# Fitting a minibinder to a response regulator

The starting design is a 67-residue minibinder that lays its first and third helices against a response regulator from Alphaproteobacteria, possibly a single domain of that protein.

Target sequence: MARVLVVEDDEAVRDYVSRVLTMHGHSILLAHDGAEAVEQMNAHHFDLLISDIAMPVMDGISLALKVRASRPHVPIILMTGYANERQRAHNLSLLIEGLITKPFTMEQLLSEVGNALKASRERQAKKGDDDGDLMPQSSESQDGMVSSASNSSSD

Starting binder: SYNFDEKDKEKIREILYELSKKGPKNEKEILAVVEEKVKGMSKEQRAAIIAYFRDNAEDFVRFVKSQ

Folding the sequences together gives this model.
Amino acid sequence: MARVLVVEDDEAVRDYVSRVLTMHGHSILLAHDGAEAVEQMNAHHFDLLISDIAMPVMDGISLALKVRASRPHVPIILMTGYANERQRAHNLSLLIEGLITKPFTMEQLLSEVGNALKASRERQAKKGDDDGDLMPQSSESQDGMVSSASNSSSD
Amino acid sequence: SYNFDEKDKEKIREILYELSKKGPKNEKEILAVVEEKVKGMSKEQRAAIIAYFRDNAEDFVRFVKSQ
Repeated sequence: MARVLVVEDDEAVRDYVSRVLTMHGHSILLAHDGAEAVEQMNAHHFDLLISDIAMPVMDGISLALKVRASRPHVPIILMTGYANERQRAHNLSLLIEGLITKPFTMEQLLSEVGNALKASRERQAKKGDDDGDLMPQSSESQDGMVSSASNSSSD
Repeated sequence: SYNFDEKDKEKIREILYELSKKGPKNEKEILAVVEEKVKGMSKEQRAAIIAYFRDNAEDFVRFVKSQ
């Protein structure tokens, strides 16, 4: 249904998000940090970014702003921990499609993903600019390549 | 407290792209780019967008340095 770039340095959270979204028909690109996420962005098209905020080297806010600048139609969901990031995330949530507080349920994750994708489709329909952001790549080899990239080459 | 519609958000995205291209190094240079990009907008819209970049300058400085 959508190709989702998931950026999270915590293996348990990364695996959980990946499993939930795969069960609901999404393809997953994985990254462990912002640098790996940029590599995935440069190599692949994606329809949605989900990123943790608190990451080493390049935090999720910087990554989100980079995606917003270079991929204007790609919706962005940020995941935040409890504490000190909330005000930063709240101030910047106006530029993103979702902000999820950890811990979260499967229902919360799926609702935010659905809302973000719907909002993105509605923006593109109004502009008539859907020729580059939603790649109609119905090829199963593309989906298989994404799975291979997340399993083997990301290590 | 910011009430940006989709047109305002589009302008902010355009500004982010310009910041990534020009590579300003600090808040002052960032705000100079912002002020230039909003010149054609209403006084109220300009003030709101400039304030947004000023109020969140630390994150925008980190963004440009991460380029």

Every structure here is computed, and the effect of each edit is inferred from a predicted interface rather than measured.

Near the binder's N-terminus, Tyr2 and Phe4 rest on target Leu94. In helix 1, Ile12 meets target Leu95, and Leu16 lies against target Leu65, Arg68 and Ala69. In helix 3, Tyr52, Phe60 and Phe63 together cover target Leu95, Leu92 and Leu65. Salt bridges join binder Glu10, Asp59 and Arg62 to target Lys127, Arg88 and Asp59, respectively.

Each design is made by editing the incumbent, the best binder so far, and is compared with it.

## Design 1: Glu6Asp, Asn56Leu

Q: Do Glu6Asp and Asn56Leu strengthen predicted binding?

A: No, predicted binding gets far weaker. Glu6 only grazes the target, whereas Asn56 in helix 3 hydrogen-bonds to target Asn91, which a leucine side chain cannot do. The variant has no reliable placement, and neither edit can be blamed alone.

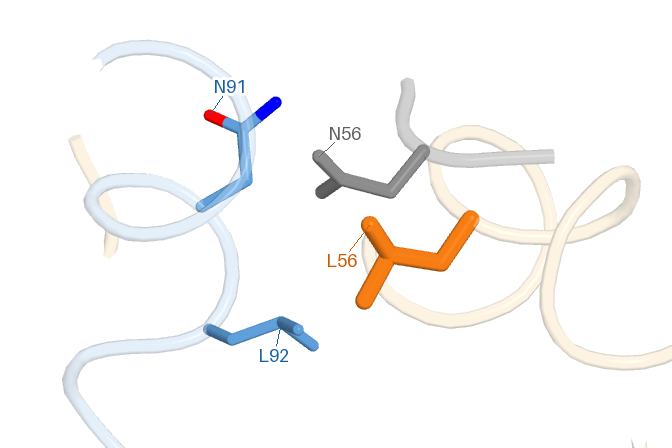
Asn56Leu beside target Asn91 and Leu92, with the old side chain gray, the new one orange and target residues blue. Throughout, dashed lines are the polar contacts of just the one model drawn; the text counts only contacts that most of the models share.

## Design 2: Tyr17Pro, Asp59Glu, Phe63Met

Q: Judge the Tyr17Pro, Asp59Glu, Phe63Met variant: does modelled binding drop?

A: No, it is predicted to climb sharply, and this becomes the incumbent. Pro17 settles against target Ala69, which tyrosine only brushed. The longer Glu59 keeps the salt bridge to target Arg88, and flexible Met63 still covers target Leu65 and Lys66. Binder Arg13 and Ser66 gain hydrogen bonds, while Asn56 loses its own. The fit may improve broadly, but no single edit earns the credit.

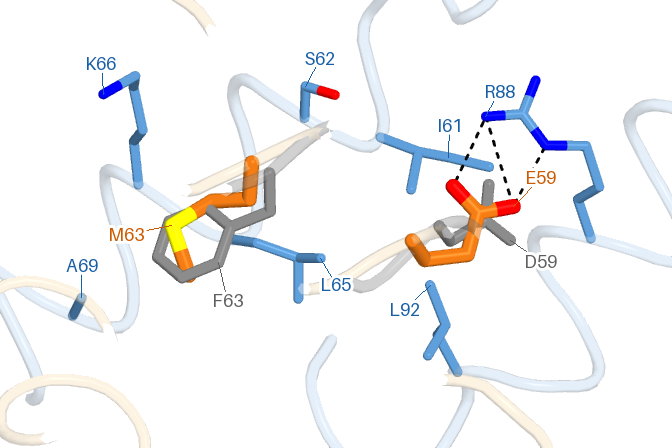
Asp59Glu and Phe63Met with target Leu65, Lys66, Arg88 and Leu92.

## Design 3: Ile12Trp, Leu16Gln, Tyr52Trp, Met63Tyr

Q: Suppose Ile12Trp, Leu16Gln, Tyr52Trp and Met63Tyr are introduced. What happens to binding?

A: It is expected to weaken greatly. All four original residues touch target leucines. Three bulkier side chains and a polar glutamine may spoil that hydrophobic fit, though no dependable complex emerges to show how.

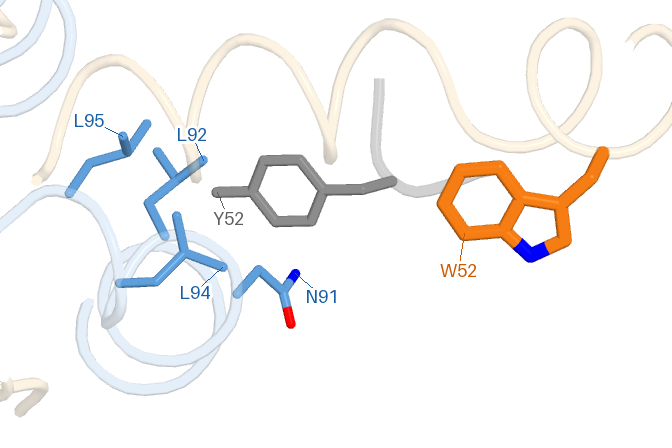
Tyr52Trp, laid onto the earlier pose, near target Asn91 and Leu94.

## Design 4: Glu59Asp, Phe60Arg, Met63Ile, Ser66Asn

Q: How would you characterise the impact of Glu59Asp, Phe60Arg, Met63Ile and Ser66Asn on the bound state?

A: The modelled bound state is strongly destabilised, and its geometry uncertain. Phe60 sits on target Leu65 and Leu95, so burying arginine's charge there is one plausible cost among the four edits.

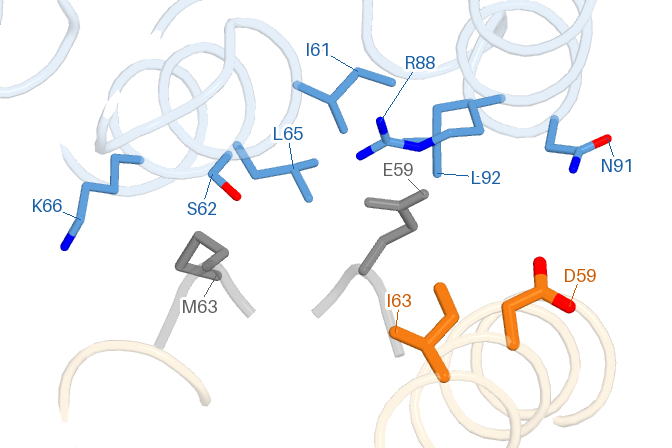
Met63Ile and Glu59Asp, overlaid on the earlier pose, with target Leu65, Lys66 and Arg88.

## Design 5: Arg13Phe, Glu59Gln

Q: Do Arg13Phe and Glu59Gln strengthen computed binding?

A: No, computed binding is much weaker. In the incumbent, Arg13 pairs with target Glu97, and Glu59 with target Arg88. Neutral replacements can form neither salt bridge, which may be why the binder finds no clear position.

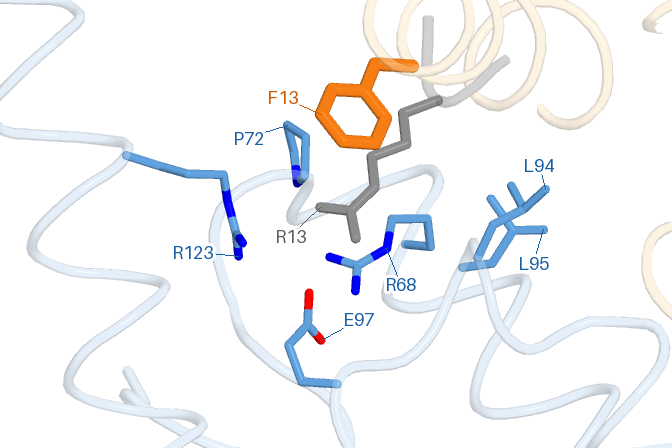
Arg13Phe, set on the earlier pose, near target Arg68 and Glu97.

## Design 6: Arg13Trp, Tyr52Ile, Phe60Ala

Q: Judge Arg13Trp with Tyr52Ile and Phe60Ala: does predicted binding drop?

A: Yes, the prediction falls steeply, with no trustworthy arrangement. Arg13 and Tyr52 both hydrogen-bond to the target's backbone in the incumbent. Replacing them may hurt, as may leaving only a methyl group where Phe60 covers target leucines.

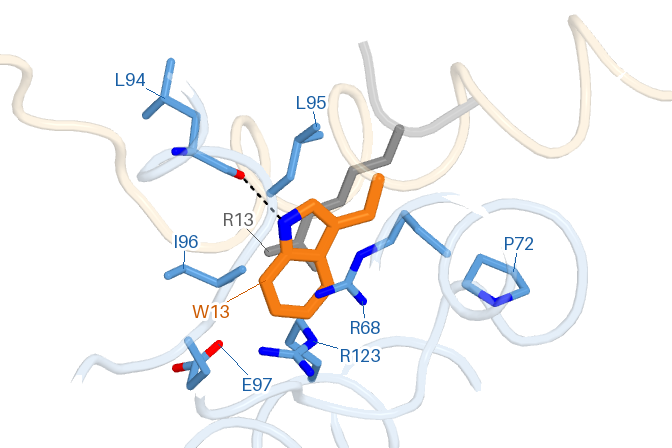
Arg13Trp among target Arg68, Leu94, Glu97 and Arg123.

## Design 7: Tyr52Leu, Met63Glu, Ser66Trp

Q: Suppose the binder takes Tyr52Leu, Met63Glu and Ser66Trp. What becomes of binding?

A: It is predicted to weaken severely. Glu63 might suit target Lys66, but it also brings charge toward target Leu65. Leu52 lacks tyrosine's ring, and Trp66 may crowd target Met58. Without a credible pose, these remain guesses.

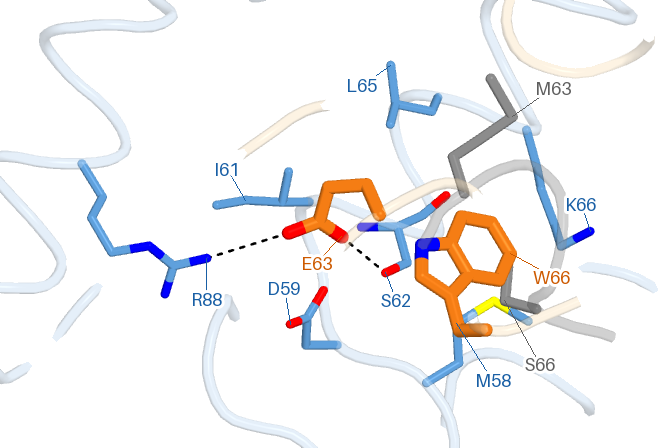
Met63Glu and Ser66Trp with target Met58, Leu65 and Lys66.

## Design 8: Tyr52Ala, Ser66His

Q: How do Tyr52Ala and Ser66His affect the bound state?

A: The computed complex is heavily destabilised and poorly defined. Alanine probably cannot reach target Leu94 as Tyr52 does, while histidine may disturb the close approach of Ser66 to target Met58 and Lys66.

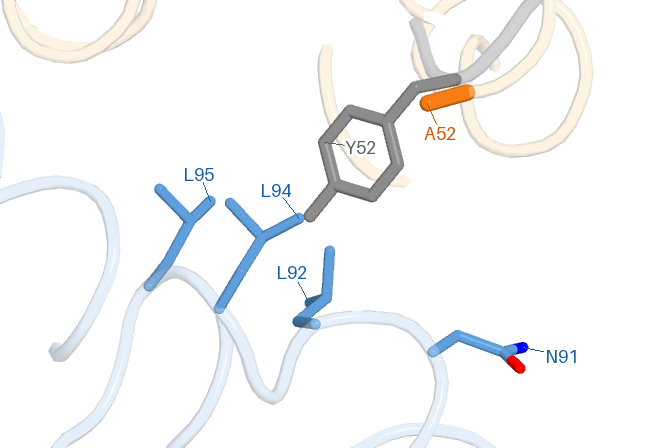
Tyr52Ala, laid onto the earlier pose, facing target Asn91, Leu94 and Leu95.

## Design 9: Ser20Ala, Tyr52Phe

Q: Do Ser20Ala and Tyr52Phe strengthen modelled binding?

A: Yes, modelled binding strengthens, and both edits pass into the incumbent. Position 20 only skims target Ala69 either way. Phe52 gives up the hydrogen bond to the backbone of target Asn91, but now meets target Leu92 and Leu95 as well as Leu94. That broader hydrophobic contact is the likelier explanation, although the edits are not tested separately.

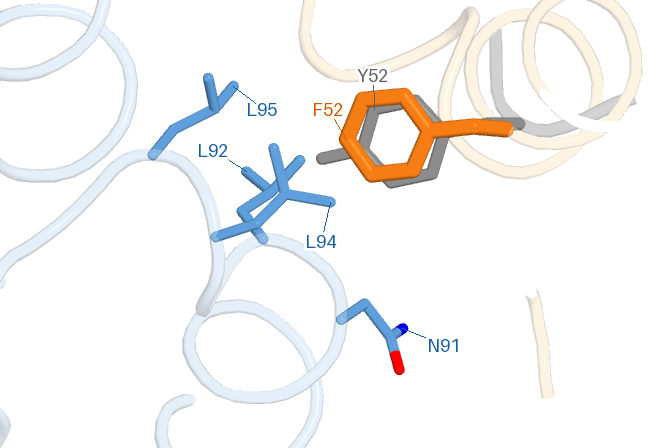
Tyr52Phe with target Asn91, Leu92, Leu94 and Leu95.

## Design 10: Ala20Ile, Phe52Ile, Glu59Trp, Ser66Trp

Q: Judge the Ala20Ile, Phe52Ile, Glu59Trp, Ser66Trp variant: does expected binding drop?

A: Yes, expected binding drops a long way, and the binder cannot be placed with confidence. Branched isoleucine may cover the target's leucines less well than Phe52, and Trp59 has no charge to offer target Arg88.

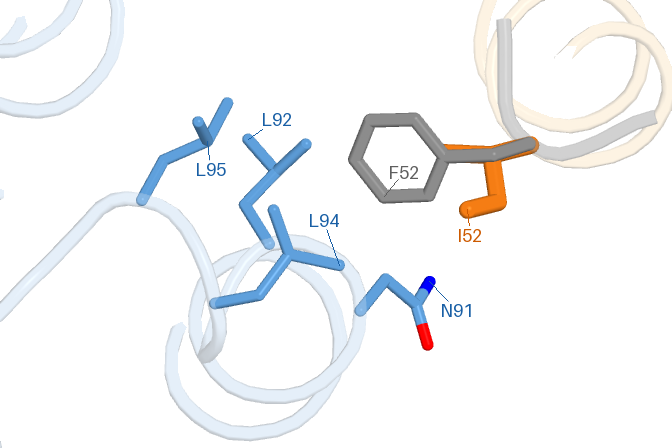
Phe52Ile, overlaid on the earlier pose, by target Leu92, Leu94 and Leu95.

## Design 11: Arg13Pro, Leu16Phe, Pro17Ala

Q: Suppose Arg13Pro, Leu16Phe and Pro17Ala enter helix 1. What happens to binding?

A: It is predicted to become far weaker. Pro13 loses the polar links to target Leu94 and Glu97 and may distort the helix. Phe16 trades target Ala69 for Leu65, Ala17 scarcely reaches target Ala69, and binder Phe60 loses target Leu95.

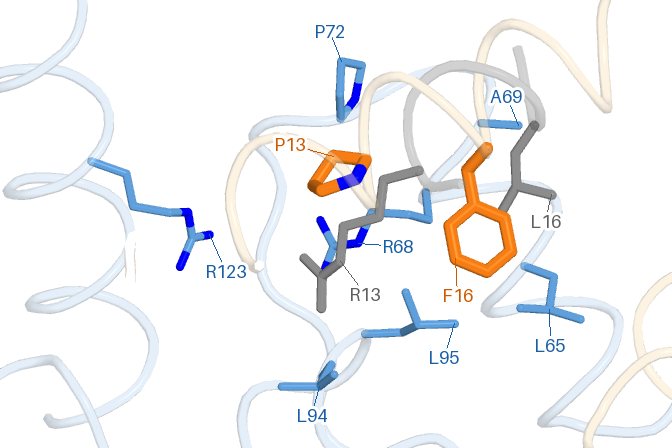
Arg13Pro and Leu16Phe with target Leu65, Arg68, Ala69 and Leu95.

## Design 12: Phe4Trp, Ala20Lys, Met63Gln

Q: How would you describe the bound state after Phe4Trp, Ala20Lys and Met63Gln?

A: It is greatly destabilised in the prediction, with no settled orientation. Glutamine resembles methionine in length, but its amide probably suits target Leu65 poorly. Extra bulk beside target Leu94, or lysine's charge near the target's basic helix, could also contribute.

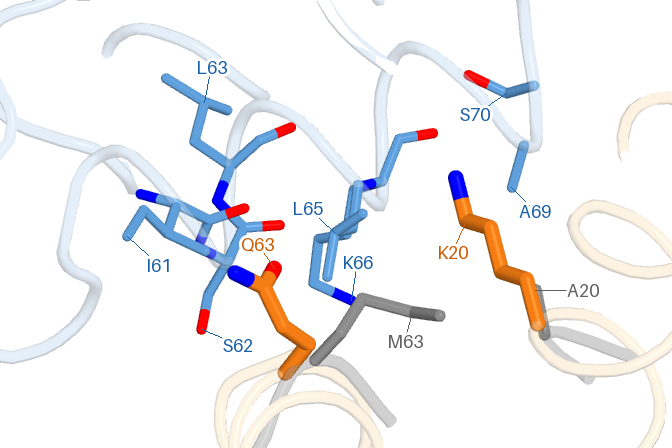
Met63Gln and Ala20Lys, set on the earlier pose, near target Leu65, Lys66 and Ala69.

## Design 13: Ile12Phe, Glu59Trp

Q: Do Ile12Phe and Glu59Trp strengthen predicted binding?

A: No, predicted binding gets much weaker. Both rings touch more of the target, but Trp59 merely leans on target Arg88 where glutamate forms a salt bridge. Binder Leu16 and Phe52 also lose target Leu95, suggesting that the new contacts displace more useful ones.

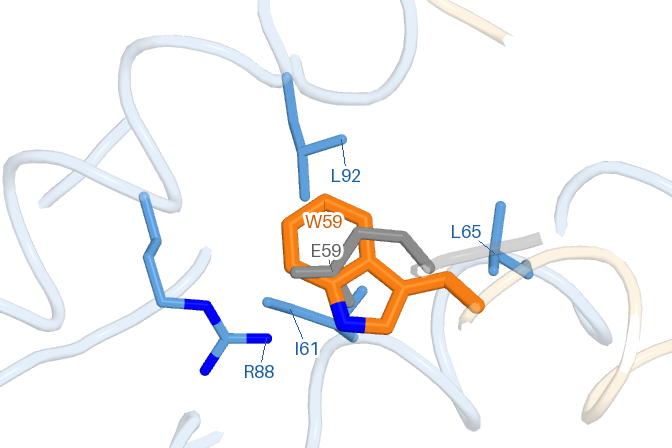
Glu59Trp with target Ile61, Arg88 and Leu92.

## Design 14: Phe4Val, Phe60Tyr, Met63Tyr

Q: Judge Phe4Val with Phe60Tyr and Met63Tyr: does computed binding drop?

A: Yes, computed binding drops sharply, leaving no convincing complex. Valine offers target Leu94 less surface, and the tyrosines bring hydroxyl groups toward target Leu65, where they may be buried without partners.

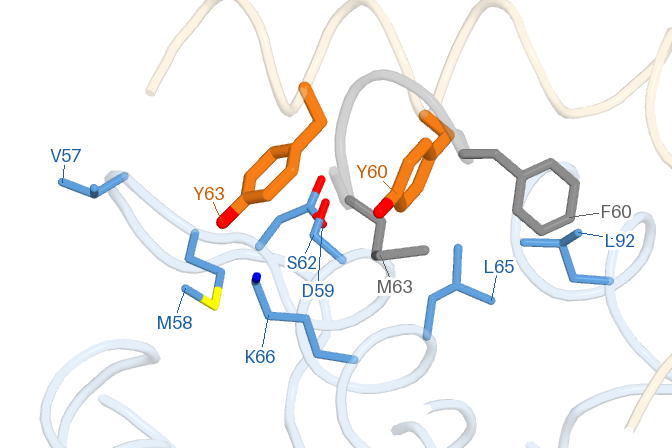
Met63Tyr and Phe60Tyr, laid onto the earlier pose, by target Leu65, Lys66 and Leu92.

## Design 15: Phe4Leu, Arg13Ala, Leu16Met, Arg62Lys

Q: Suppose Phe4Leu, Arg13Ala, Leu16Met and Arg62Lys are made together. How does binding respond?

A: It is expected to weaken greatly. The binder docks differently: position 13 moves from target Arg68 to Leu92, and position 62 from target Arg88 to Ala69. With the whole interface rearranged, the contacts cannot single out a cause.

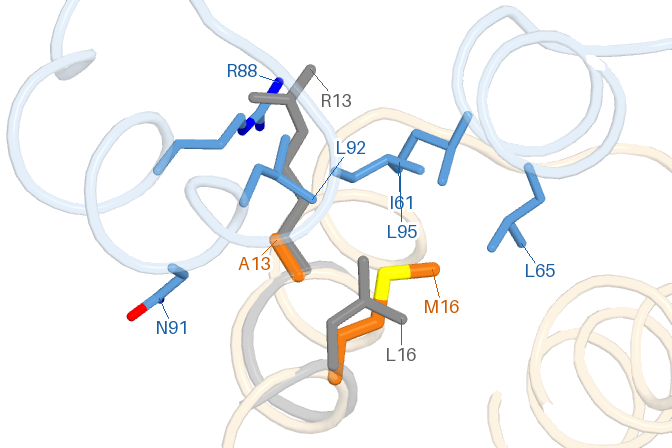
Arg13Ala and Leu16Met near target Ile61, Leu65 and Leu92, with the old binder laid onto the new pose.

## Design 16: Ile12Leu, Pro17Ala, Glu59Asp, Arg62Ser

Q: What impact do Ile12Leu, Pro17Ala, Glu59Asp and Arg62Ser have on the bound state?

A: The modelled bound state is strongly destabilised. Yet Asp59 still pairs with target Arg88, and Ser62 removes a nearby like charge. Ala17 loosens contact with target Ala69, and Leu16 shifts from target Leu95 to Leu65, but these changes hardly explain so large a loss.

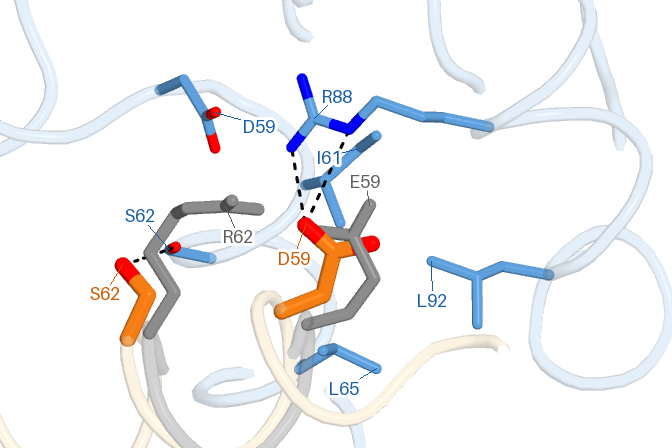
Glu59Asp and Arg62Ser with target Ile61, Ser62, Arg88 and Leu92.

## Design 17: Met63Gly, Ser66Glu

Q: Do Met63Gly and Ser66Glu strengthen modelled binding?

A: No, modelled binding is far weaker, and the docking is unresolved. Glycine removes the side chain covering target Leu65 and Lys66 and may fray helix 3. Glutamate adds a charge where serine rests on hydrophobic target Met58.

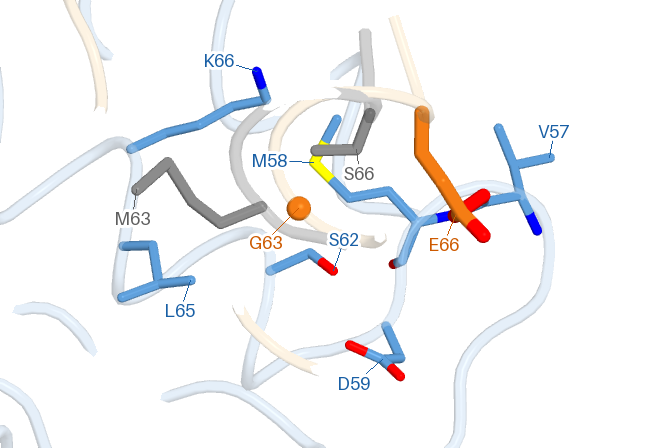
Ser66Glu and Met63Gly with target Met58, Leu65 and Lys66.

## Design 18: Asp5Thr, Ile15Val, Lys65Leu, Gln67Ile

Q: Judge the Asp5Thr, Ile15Val, Lys65Leu, Gln67Ile variant: does predicted binding drop?

A: No, predicted binding climbs, making this the incumbent. Where terminal Gln67 only brushes target Met58, isoleucine nestles against target Ala35, Val57 and Met58. Binder Lys9 also gains target Leu94. The added nonpolar contact plausibly helps, though the other three edits, which make no lasting target contact, could act through the fold.

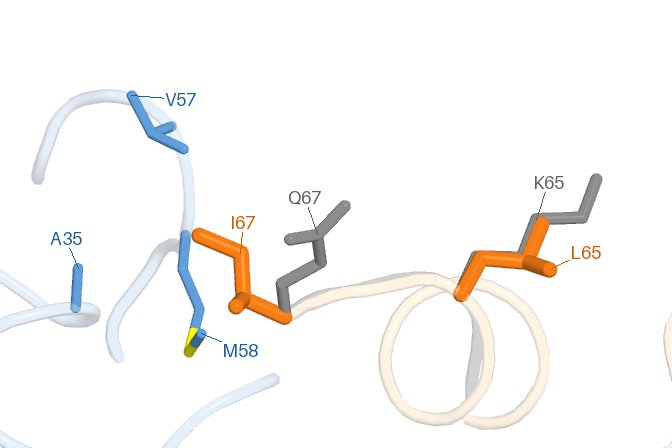
Gln67Ile and Lys65Leu with target Ala35, Val57 and Met58.

## Design 19: Glu10Ala, Arg13Val, Ala20His

Q: Suppose Glu10Ala, Arg13Val and Ala20His are introduced. What happens to binding?

A: Little change is predicted, so the incumbent stays. Val13 loses the salt bridge to target Glu97, but touches target Arg68 and Pro72 and removes a positive charge near target Arg68 and Arg123. These effects may cancel. Positions 10 and 20 remain marginal to the interface.

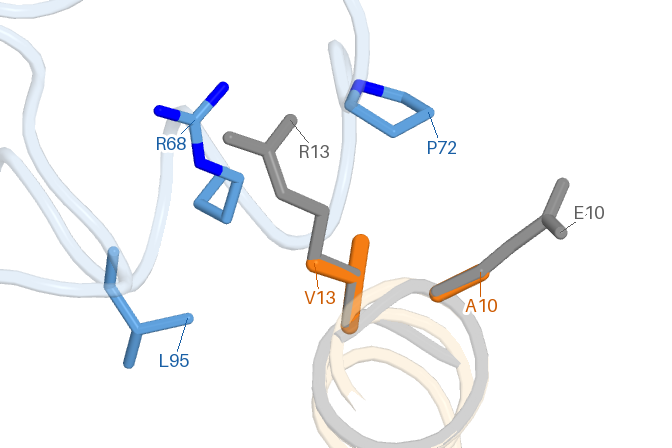
Arg13Val and Glu10Ala with target Arg68 and Pro72, the old binder laid onto the new pose.

## What the target wants from a binder

Design 18 is the best overall, with a confidently modelled interface and far better predicted binding than the start. It carries Asp5Thr, Ile15Val, Tyr17Pro, Ser20Ala, Tyr52Phe, Asp59Glu, Phe63Met, Lys65Leu and Gln67Ile.

Final binder: SYNFTEKDKEKIREVLPELAKKGPKNEKEILAVVEEKVKGMSKEQRAAIIAFFRDNAEEFVRMVLSI

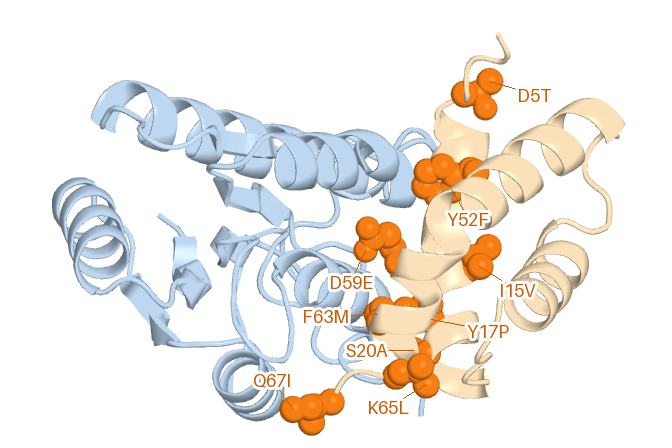
The final complex, with the target pale blue, the binder pale orange and side chains that differ from the start as orange spheres.

The predictions favor well-fitted nonpolar side chains over target Leu65, Leu92, Leu94 and Leu95, supplied by binder Phe4, Leu16, Phe52, Phe60 and Met63. Around that core, they favor Pro17 against target Ala69, an acidic Glu59 opposite target Arg88, a small Ser66, and a hydrophobic Ile67 reaching target Ala35, Val57 and Met58. Binder Arg13 pairs with target Glu97, although one design with valine there does about as well.

Because the edits come in groups, advice about any one position is an inference. On that basis, the predictions favor keeping charged, polar and very small side chains out of the hydrophobic contact, preserving the negative charge at binder position 59, and avoiding extra bulk at binder positions 12 and 66.